# Nanobody mutations against a Chloroflexota response regulator

The target was a response regulator from a Chloroflexota bacterium.

Target sequence: MTSDEPEATTHNETNRQTILLVVDDDEDIGEFIAQALKDETPYQVLHVTDAARALETINSIKPSLFILDYSLPGIDGLKLADHLHLVEGLETIPIVMMSAVSPPAKEMRKRKITFLSKPFELNDLFATIEKLLAEQKK

Starting nanobody sequence: QVQLQESGGGLVQPGGSLRLSCAASGSGFSLNPAGWYRQVPGKERELVATISADGIGAFADSARGRFTISRGNAKNTVYLQMNNLKPEDTAVYYCWSLSKRRKSEETWGQGTQVTVSS

Folding the sequences together gives this model.
């Protein structure tokens, strides 16, 4: 049961590299997550260890999805999310927030952030990312 | 070790303009990232505007189209130009920055009052 379609030429879609930015101050955990994503997905993955570095990174690189630890030094992941979404072109970029302690539900709802409770299975993270990226491509 | 000093607040009529300045002191400091928060009594501070290293401003919905943000030539000064001010812009405005050297430690100014009243 195979559809017999005339072979279309290459579509004129722009090949944008999908970039994931991981913000986690734990260098070992953050690099482990970033490496797992690099190994299991076709995406480019960047890891930074603090909010100031994340804000610097988005000056030149426009991620397609953010993976933020809630517990960051200096400012927490919710405050960082507010800064990221303020930037033109990033207003609707999905955020996955990783935390052992759930942020107040009111704060999560008003920011439309997807929460991933620690500890989590890597496959749950992968599935969450794929769902959010698919929703954005509609 | 790093200190932020705001200036330029005051009383202005609706529709008027104010320019806030934030000057940073301390060796090795750059205002990057930097921005402005504001606080109405009884409410939490809210983010109003930020400026990137490349000088590109980002704004909360309440400020977009009316405010602009810029850096001074030495990059130790940030300005918030507020135009077409409304009574709901009345607040204490705080300069804000993160230190990259201190794992994103926040630095706040003392605040400057902006009052928009006829």
């Amino acid at each position: 049961m195979t559809s017999d379609e005339p072979e279309a030429t290459t579509h004129n879609e722009t090949n944008r590299q999908t970039i994931l930015l991981v913000v986690d101050d734990d260098e070992d955990i953050g690099e482990f997550i970033a490496q797992a994503l690099k190994d299991e997905t076709p995406y480019q993955v960047l890891h930074v260890t603090d909010a100031a570095r994340a804000l610097e990174t988005i000056n030149s690189i426009k991620p397609s999805l953010f993976i933020l630890d809630y517990s960051l030094p200096g400012i927490d992941g919710l405050k960082l999310a507010d800064h990221l979404h303020l930037v033109e072109g990033l207003e609707t970029i999905p955020i996955v927030m990783m935390s052992a302690v759930s942020p107040p539900a009111k704060e999560m709802r008003k920011r439309k952030i997807t929460f991933l409770s620690k500890p989590f299975e890597l496959n749950d993270l992968f599935a969450t990312i794929e769902k959010l990226l698919a929703e954005q491509k509609k | 070790q790093v200190q932020l000093q705001e200036s330029g607040g005051g009383l202005v009529q609706p529709g008027g303009s104010l320019r806030l300045s934030c000057a940073a002191s301390g060796s090795g400091f750059s205002l990057n990232p930097a921005g402005w928060y504001r606080q109405v009594p009884g409410k939490e501070r809210e983010l109003v505007a930020t400026i990137s290293a490349d000088g590109i401003g980002a704004f909360a919905d309440s400020a977009r189209g009316r405010f602009t943000i810029s850096r001074g030539n030495a990059k130790n000064t940030v300005y918030l130009q507020m135009n077409n001010l409304k009574p709901e812009d009345t607040a204490v405005y705080y300069c804000w920055s993160l230190s990259k050297r201190r794992k994103s430690e926040e630095t706040w100014g003392q605040g400057t009052q902006v009052t928009v009243s006829s």

All structures and outcomes were computed predictions, not measurements.

## A53->S

Binder A53, in CDR2, only grazed target N59. The design with A53->S was a stronger predicted binder than the starting nanobody and became the current lead. Serine hydrogen-bonded to target E56, suggesting that its small hydroxyl supplied a polar contact that alanine could not.

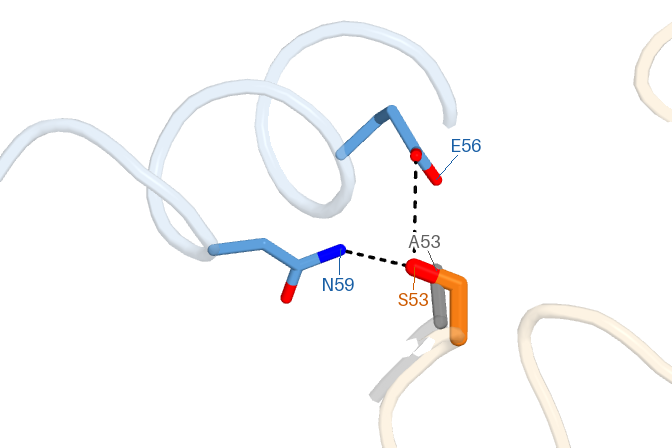
A53->S beside target E56 and N59, with the old side chain gray, the new one orange and target residues blue. Only one of the repeated predictions is pictured each time, with dashes for its possible hydrogen bonds; the text counts only contacts that most of the models share.

## S52->K, L98->R, E105->D

In CDR3, L98 packed against target A51, A52 and I75, and E105 brushed target G74. CDR2 residue S52 grazed target N59. Predicted affinity worsened sharply, and the mutations were dropped. No reliable binding pose emerged, possibly because arginine brought charge into a nonpolar patch.

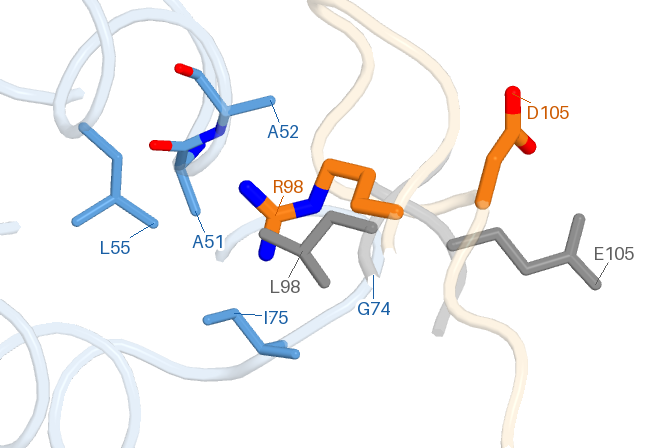
L98->R and E105->D overlaid on the earlier pose, near target A51, A52, G74 and I75.

## S53->N, L98->F, S104->D

Binder S53 bonded to target E56, L98 covered the nonpolar patch, and CDR3 residue S104 hydrogen-bonded to target D50 and the backbone of A51 and A52. Relative to the current lead, this design was expected to bind far worse. Its placement was uncertain, but aspartate may have repelled target D50.

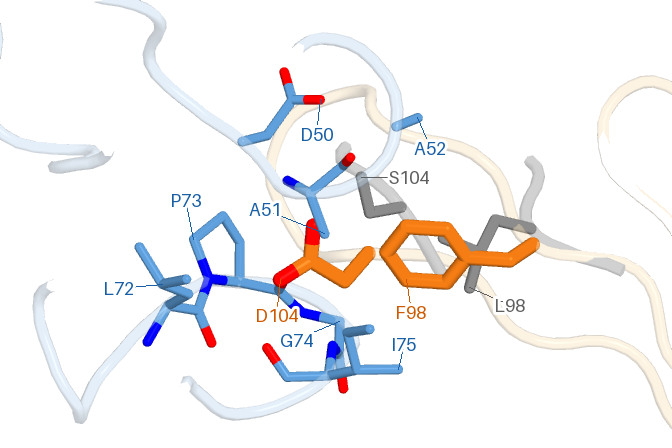
S104->D and L98->F overlaid on the earlier pose, near target D50, A51, A52 and I75.

## T50->Y, W96->S, K103->W

Binder T50 (CDR2), W96 and K103 (both CDR3) rested against target L86, H83 and P73, respectively. Modelled affinity after these mutations was greatly reduced, with no dependable pose. Removing one aromatic ring while adding bulk elsewhere may have spoiled the fit.

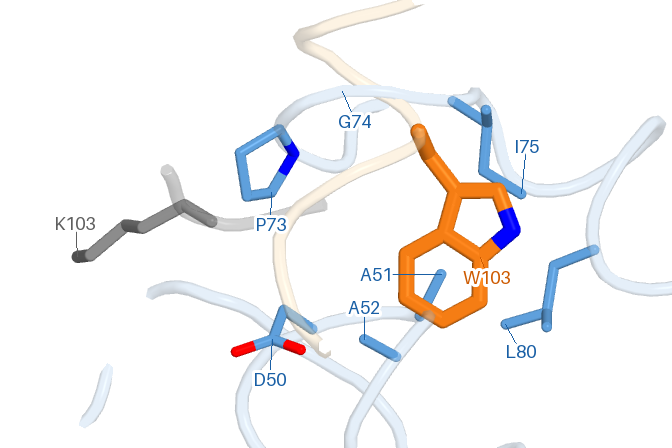
K103->W overlaid on the earlier pose, near target D50, P73, G74 and I75.

## A58->Y

CDR2 residue A58 lay against target L86. The design with A58->Y was a much weaker predicted binder than the current lead and could not be placed reliably. Tyrosine, the only change, was probably too large for this position.

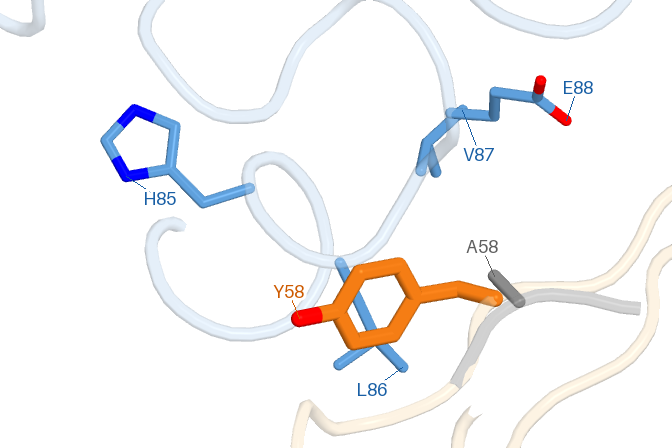
A58->Y overlaid on the earlier pose, near target H85, L86, V87 and E88.

## S52->E, S53->D, D54->Y

In CDR2, S52 and D54 lightly touched target N59, while S53 bonded to target E56. Computed affinity worsened substantially. Binder E52 and Y54 both packed against target N59, but D53 had no stable contact. Replacing a hydrogen-bond donor with an acid near target E56 plausibly outweighed the added packing.

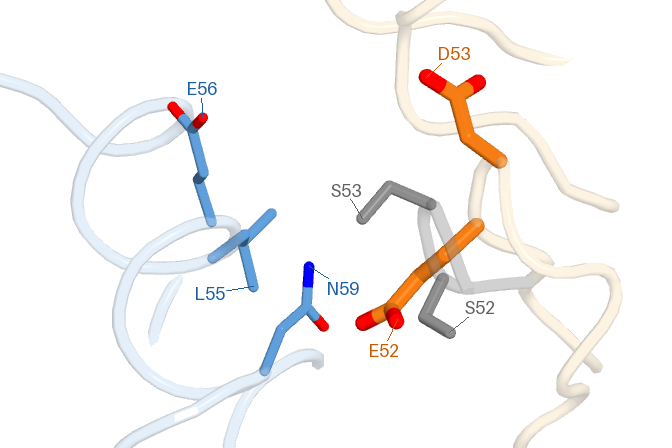
S52->E and S53->D beside target L55, E56 and N59.

## F59->W, S104->Y, E106->K

CDR2 residue F59 grazed target L86, and binder S104 bonded to target D50, A51 and A52. CDR3 residue E106 contacted target I75 and formed a salt bridge with target K79. Relative to the current lead, the design was predicted to bind far worse. No trustworthy pose resulted; lysine may have repelled target K79, and tyrosine may not have fitted serine's site.

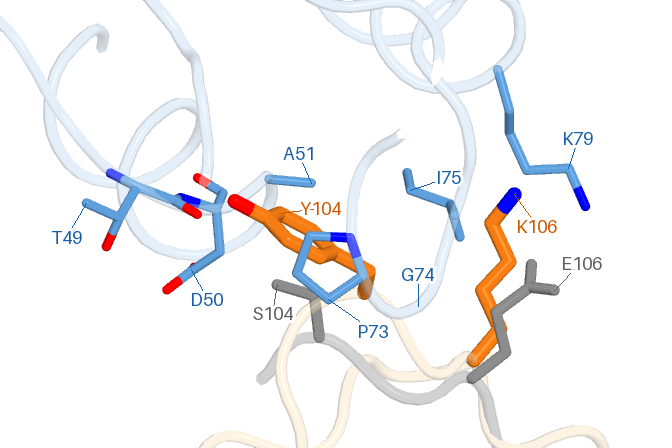
S104->Y and E106->K overlaid on the earlier pose, near target D50, A51, I75 and K79.

## P33->L, S53->Q, L98->Y

CDR1 residue P33 sat against target L55, while binder S53 bonded to target E56 and binder L98 covered the nonpolar patch. Expected affinity after the mutations was much lower. The binding arrangement was unresolved, although three larger side chains could have crowded the target helix.

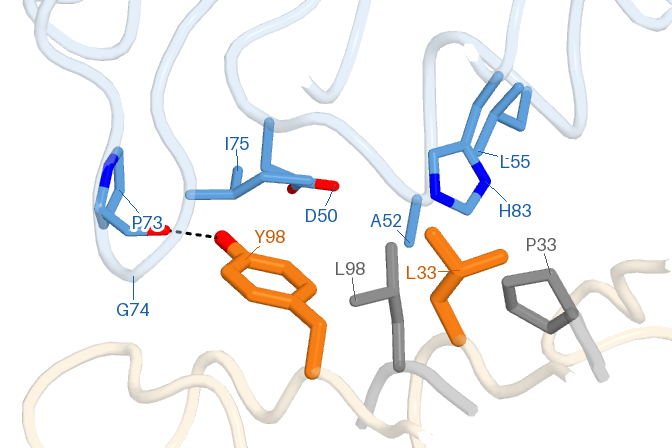
L98->Y and P33->L beside target A52, L55, P73 and I75.

## S30->L, D54->N, K100->L

CDR1 residue S30 had no stable contact, binder D54 grazed target N59, and CDR3 residue K100 formed a salt bridge with target E56. This design was a stronger predicted binder than the current lead and replaced it.

Binder L100 packed against target A52, R53 and E56, and its backbone hydrogen-bonded to R53. Binder N32 gained a hydrogen bond to target E56, while contacts at positions 30 and 54 were unchanged. Leucine's packing may have more than repaid the lost salt bridge, though its contribution was not isolated.

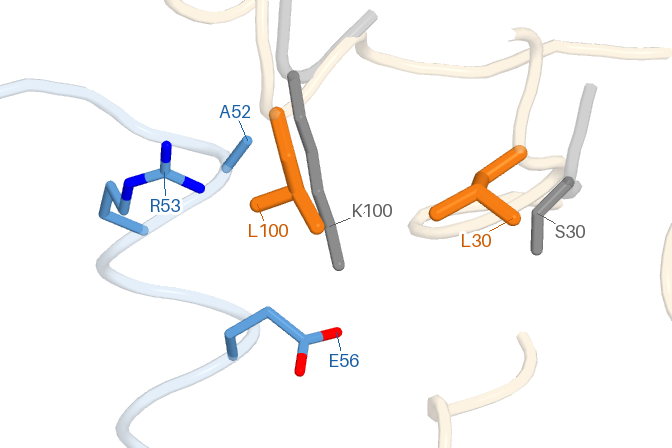
K100->L and S30->L, shown with target A52, R53 and E56.

## S53->N, N54->S, F59->H

Binder S53 now hydrogen-bonded to both target E56 and N59. Binder N54 and F59 skimmed target N59 and L86, respectively. Predicted affinity worsened markedly.

Binder N53 only brushed target E56, and N32 lost its bond to that residue. Binder S54 and H59 remained marginal, while framework Y37 gained contact with target K79. The likeliest cost was the loss of serine's hydrogen bonds, which the longer asparagine did not reproduce.

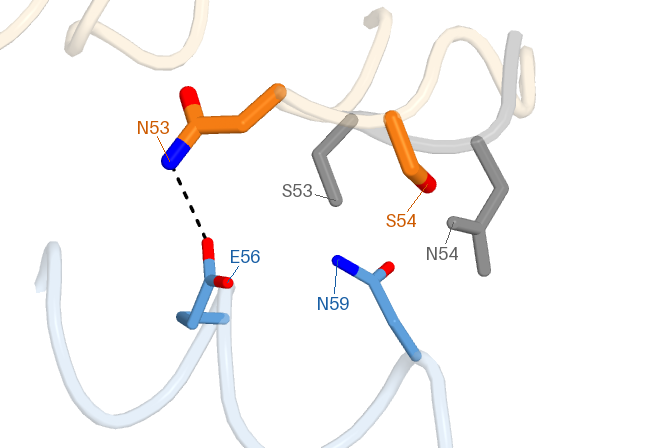
S53->N and N54->S beside target E56 and N59.

## N32->K, P33->F, W96->D

Binder N32 bonded to target E56, P33 contacted target A52 and L55, and W96 lay against target H83. Relative to the current lead, modelled binding was far worse.

Binder K32 had no stable partner, F33 reached target A52, L55 and E56, and D96 formed a salt bridge with target K79. The pose shifted: binder L98 left target A51 and A52, and binder T50 and L98 met target H83 as Y37 lost its packing there. The new contacts apparently could not compensate for this rearrangement.

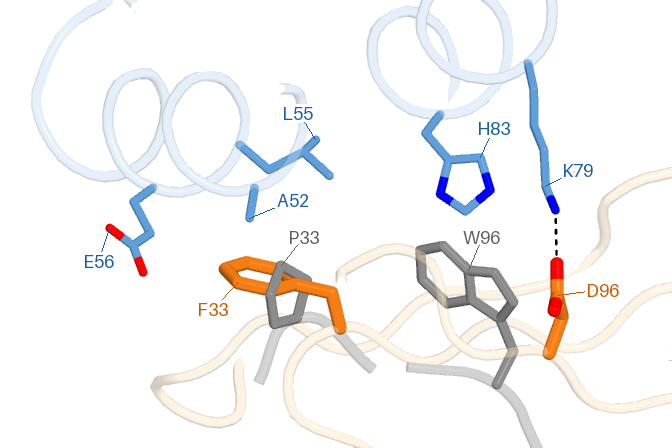
P33->F and W96->D beside target A52, L55, E56, K79 and H83.

## A58->N

Binder A58 still rested on target L86. Computed affinity after A58->N was essentially unchanged, so the current lead stayed. Asparagine packed against target L86 and V87 and hydrogen-bonded to the backbone of E88. Binder P33 lost contact with target A52, perhaps offsetting that gain.

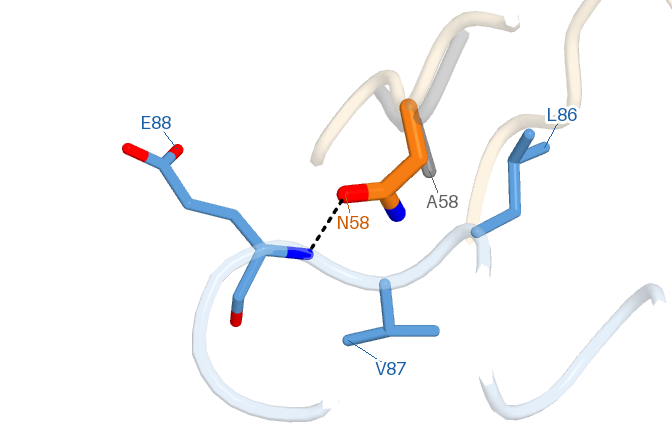
A58->N beside target L86, V87 and E88.

## S52->D, S53->F, K103->R

Binder S52 grazed target N59, S53 bonded to target E56 and N59, and K103 contacted target P73. The design was a much weaker predicted binder than the current lead.

Binder D52 packed against target N59, R103 kept target P73, and Y37 gained target K79. However, binder F53 only skimmed target N59, N32 lost its bond to target E56, and P33 lost target A52. Phenylalanine's lack of a hydroxyl probably contributed to the decline.

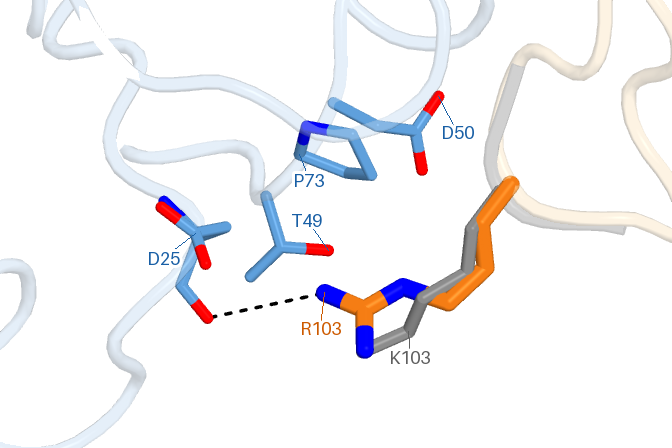
K103->R beside target D25, T49, D50 and P73.

## L31->T, N32->D, A58->N

In CDR1, L31 had no stable contact and N32 bonded to target E56; binder A58 touched target L86. Predicted affinity improved, and the design became the current lead.

Binder N58 again engaged target L86, V87 and the E88 backbone, T31 grazed target E56, and D32 had no lasting contact. Binder Y37 and N54 gained packing against target K79 and N59, respectively. Binder P33 lost target A52, K103 lost target P73, and L100 lost its backbone bond to target R53. Because A58->N alone had been neutral, the gain presumably required one or both CDR1 mutations, but the contacts did not clearly explain it.

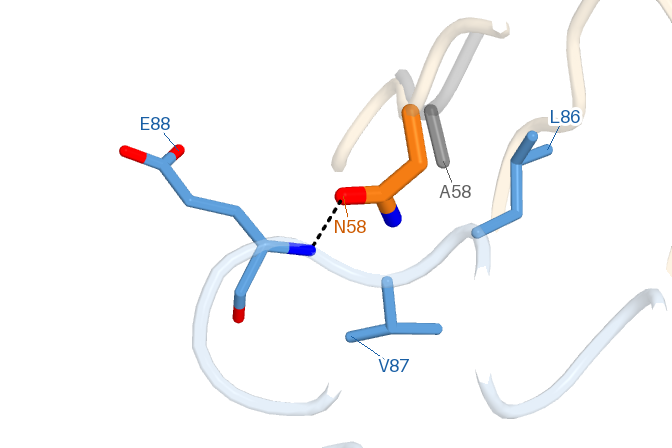
A58->N, shown with target L86, V87 and E88.

## P33->F, L98->V, S104->L

Binder P33 contacted target L55, L98 covered the nonpolar patch, and S104 bonded to target D50, A51 and A52. Relative to the current lead, the design was expected to bind far worse. It had no credible pose, perhaps because leucine could not replace serine's hydrogen bonds and valine filled the patch less well.

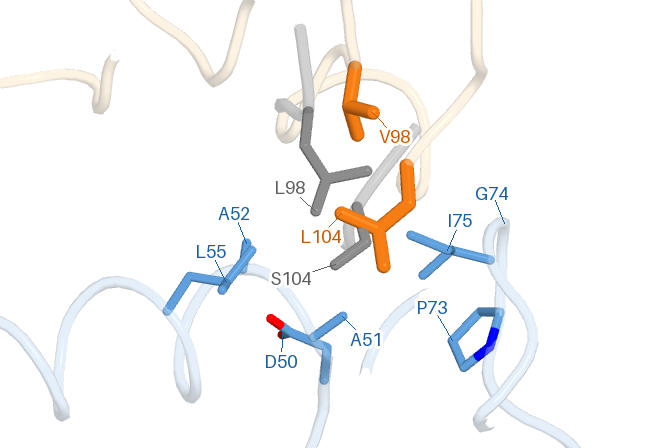
S104->L and L98->V overlaid on the earlier pose, near target D50, A51, A52 and I75.

## F59->V, L98->Y, L100->M

Binder F59 brushed target L86, L98 contacted target A51, A52 and I75, and L100 lay against target A52 and R53. Modelled affinity after the mutations was greatly reduced.

Binder Y98 kept leucine's contacts and hydrogen-bonded to the target P73 backbone, M100 retained only target A52, and V59 stayed marginal. Binder L47, T50 and S104 gained packing against target D82, H83 and P73, respectively. However, binder S53 lost its bond to target E56, and S104 lost those to target D50 and A51. The larger tyrosine may have displaced these serines.

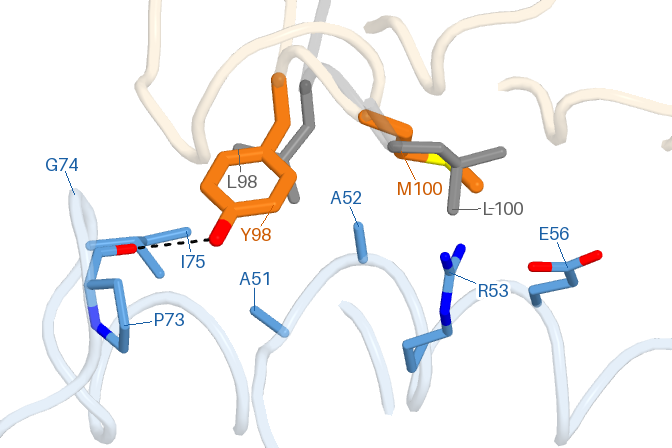
L98->Y and L100->M beside target A51, A52, R53, P73 and I75.

## The best design and what the predictions favored

The best design carried S30->L, L31->T, N32->D, A53->S, D54->N, A58->N and K100->L, and was predicted to bind far better than the starting nanobody.

Final sequence: QVQLQESGGGLVQPGGSLRLSCAASGSGFLTDPAGWYRQVPGKERELVATISSNGIGNFADSARGRFTISRGNAKNTVYLQMNNLKPEDTAVYYCWSLSLRRKSEETWGQGTQVTVSS

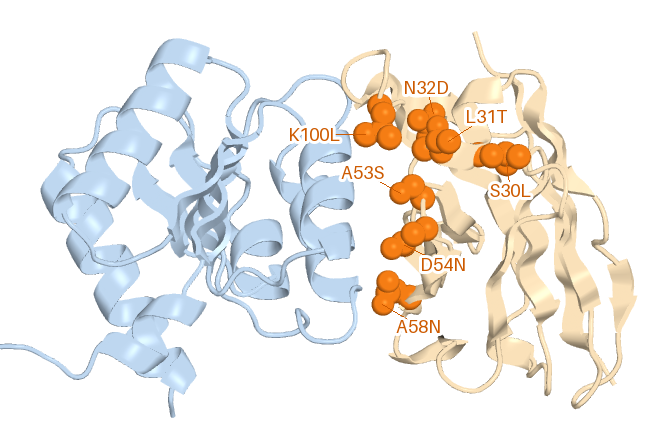
The final complex, with the target pale blue, the binder pale orange and mutated side chains as orange spheres.

The predictions favored small hydrogen-bonding side chains along the target surface from D50 to N59: binder S104 at target D50 and the adjoining backbone, and binder S53 at target E56 and N59. Leucine suited binder position 98, over target A51, A52 and I75, and position 100, against target A52 and R53. Binder P33 covered target L55.

Around target H83 and L86, the favored design kept the packing of binder Y37, L47, T50 and W96, with Y37 also hydrogen-bonding to H83. Binder position 58 accepted alanine or asparagine. Acidic binder E106 and framework E44 paired with target K79 and K110, respectively, although E44 also lay near the like charge of target E107.

The clearest feature to avoid was tyrosine at binder position 58. Every design that replaced binder P33, S53, W96, L98, S104 or E106 was also predicted to bind far worse, but each carried several mutations, so the individual costs remained uncertain. Overall, the predictions favored preserving the serine hydrogen bonds and close nonpolar fit over adding contacts with bulkier side chains.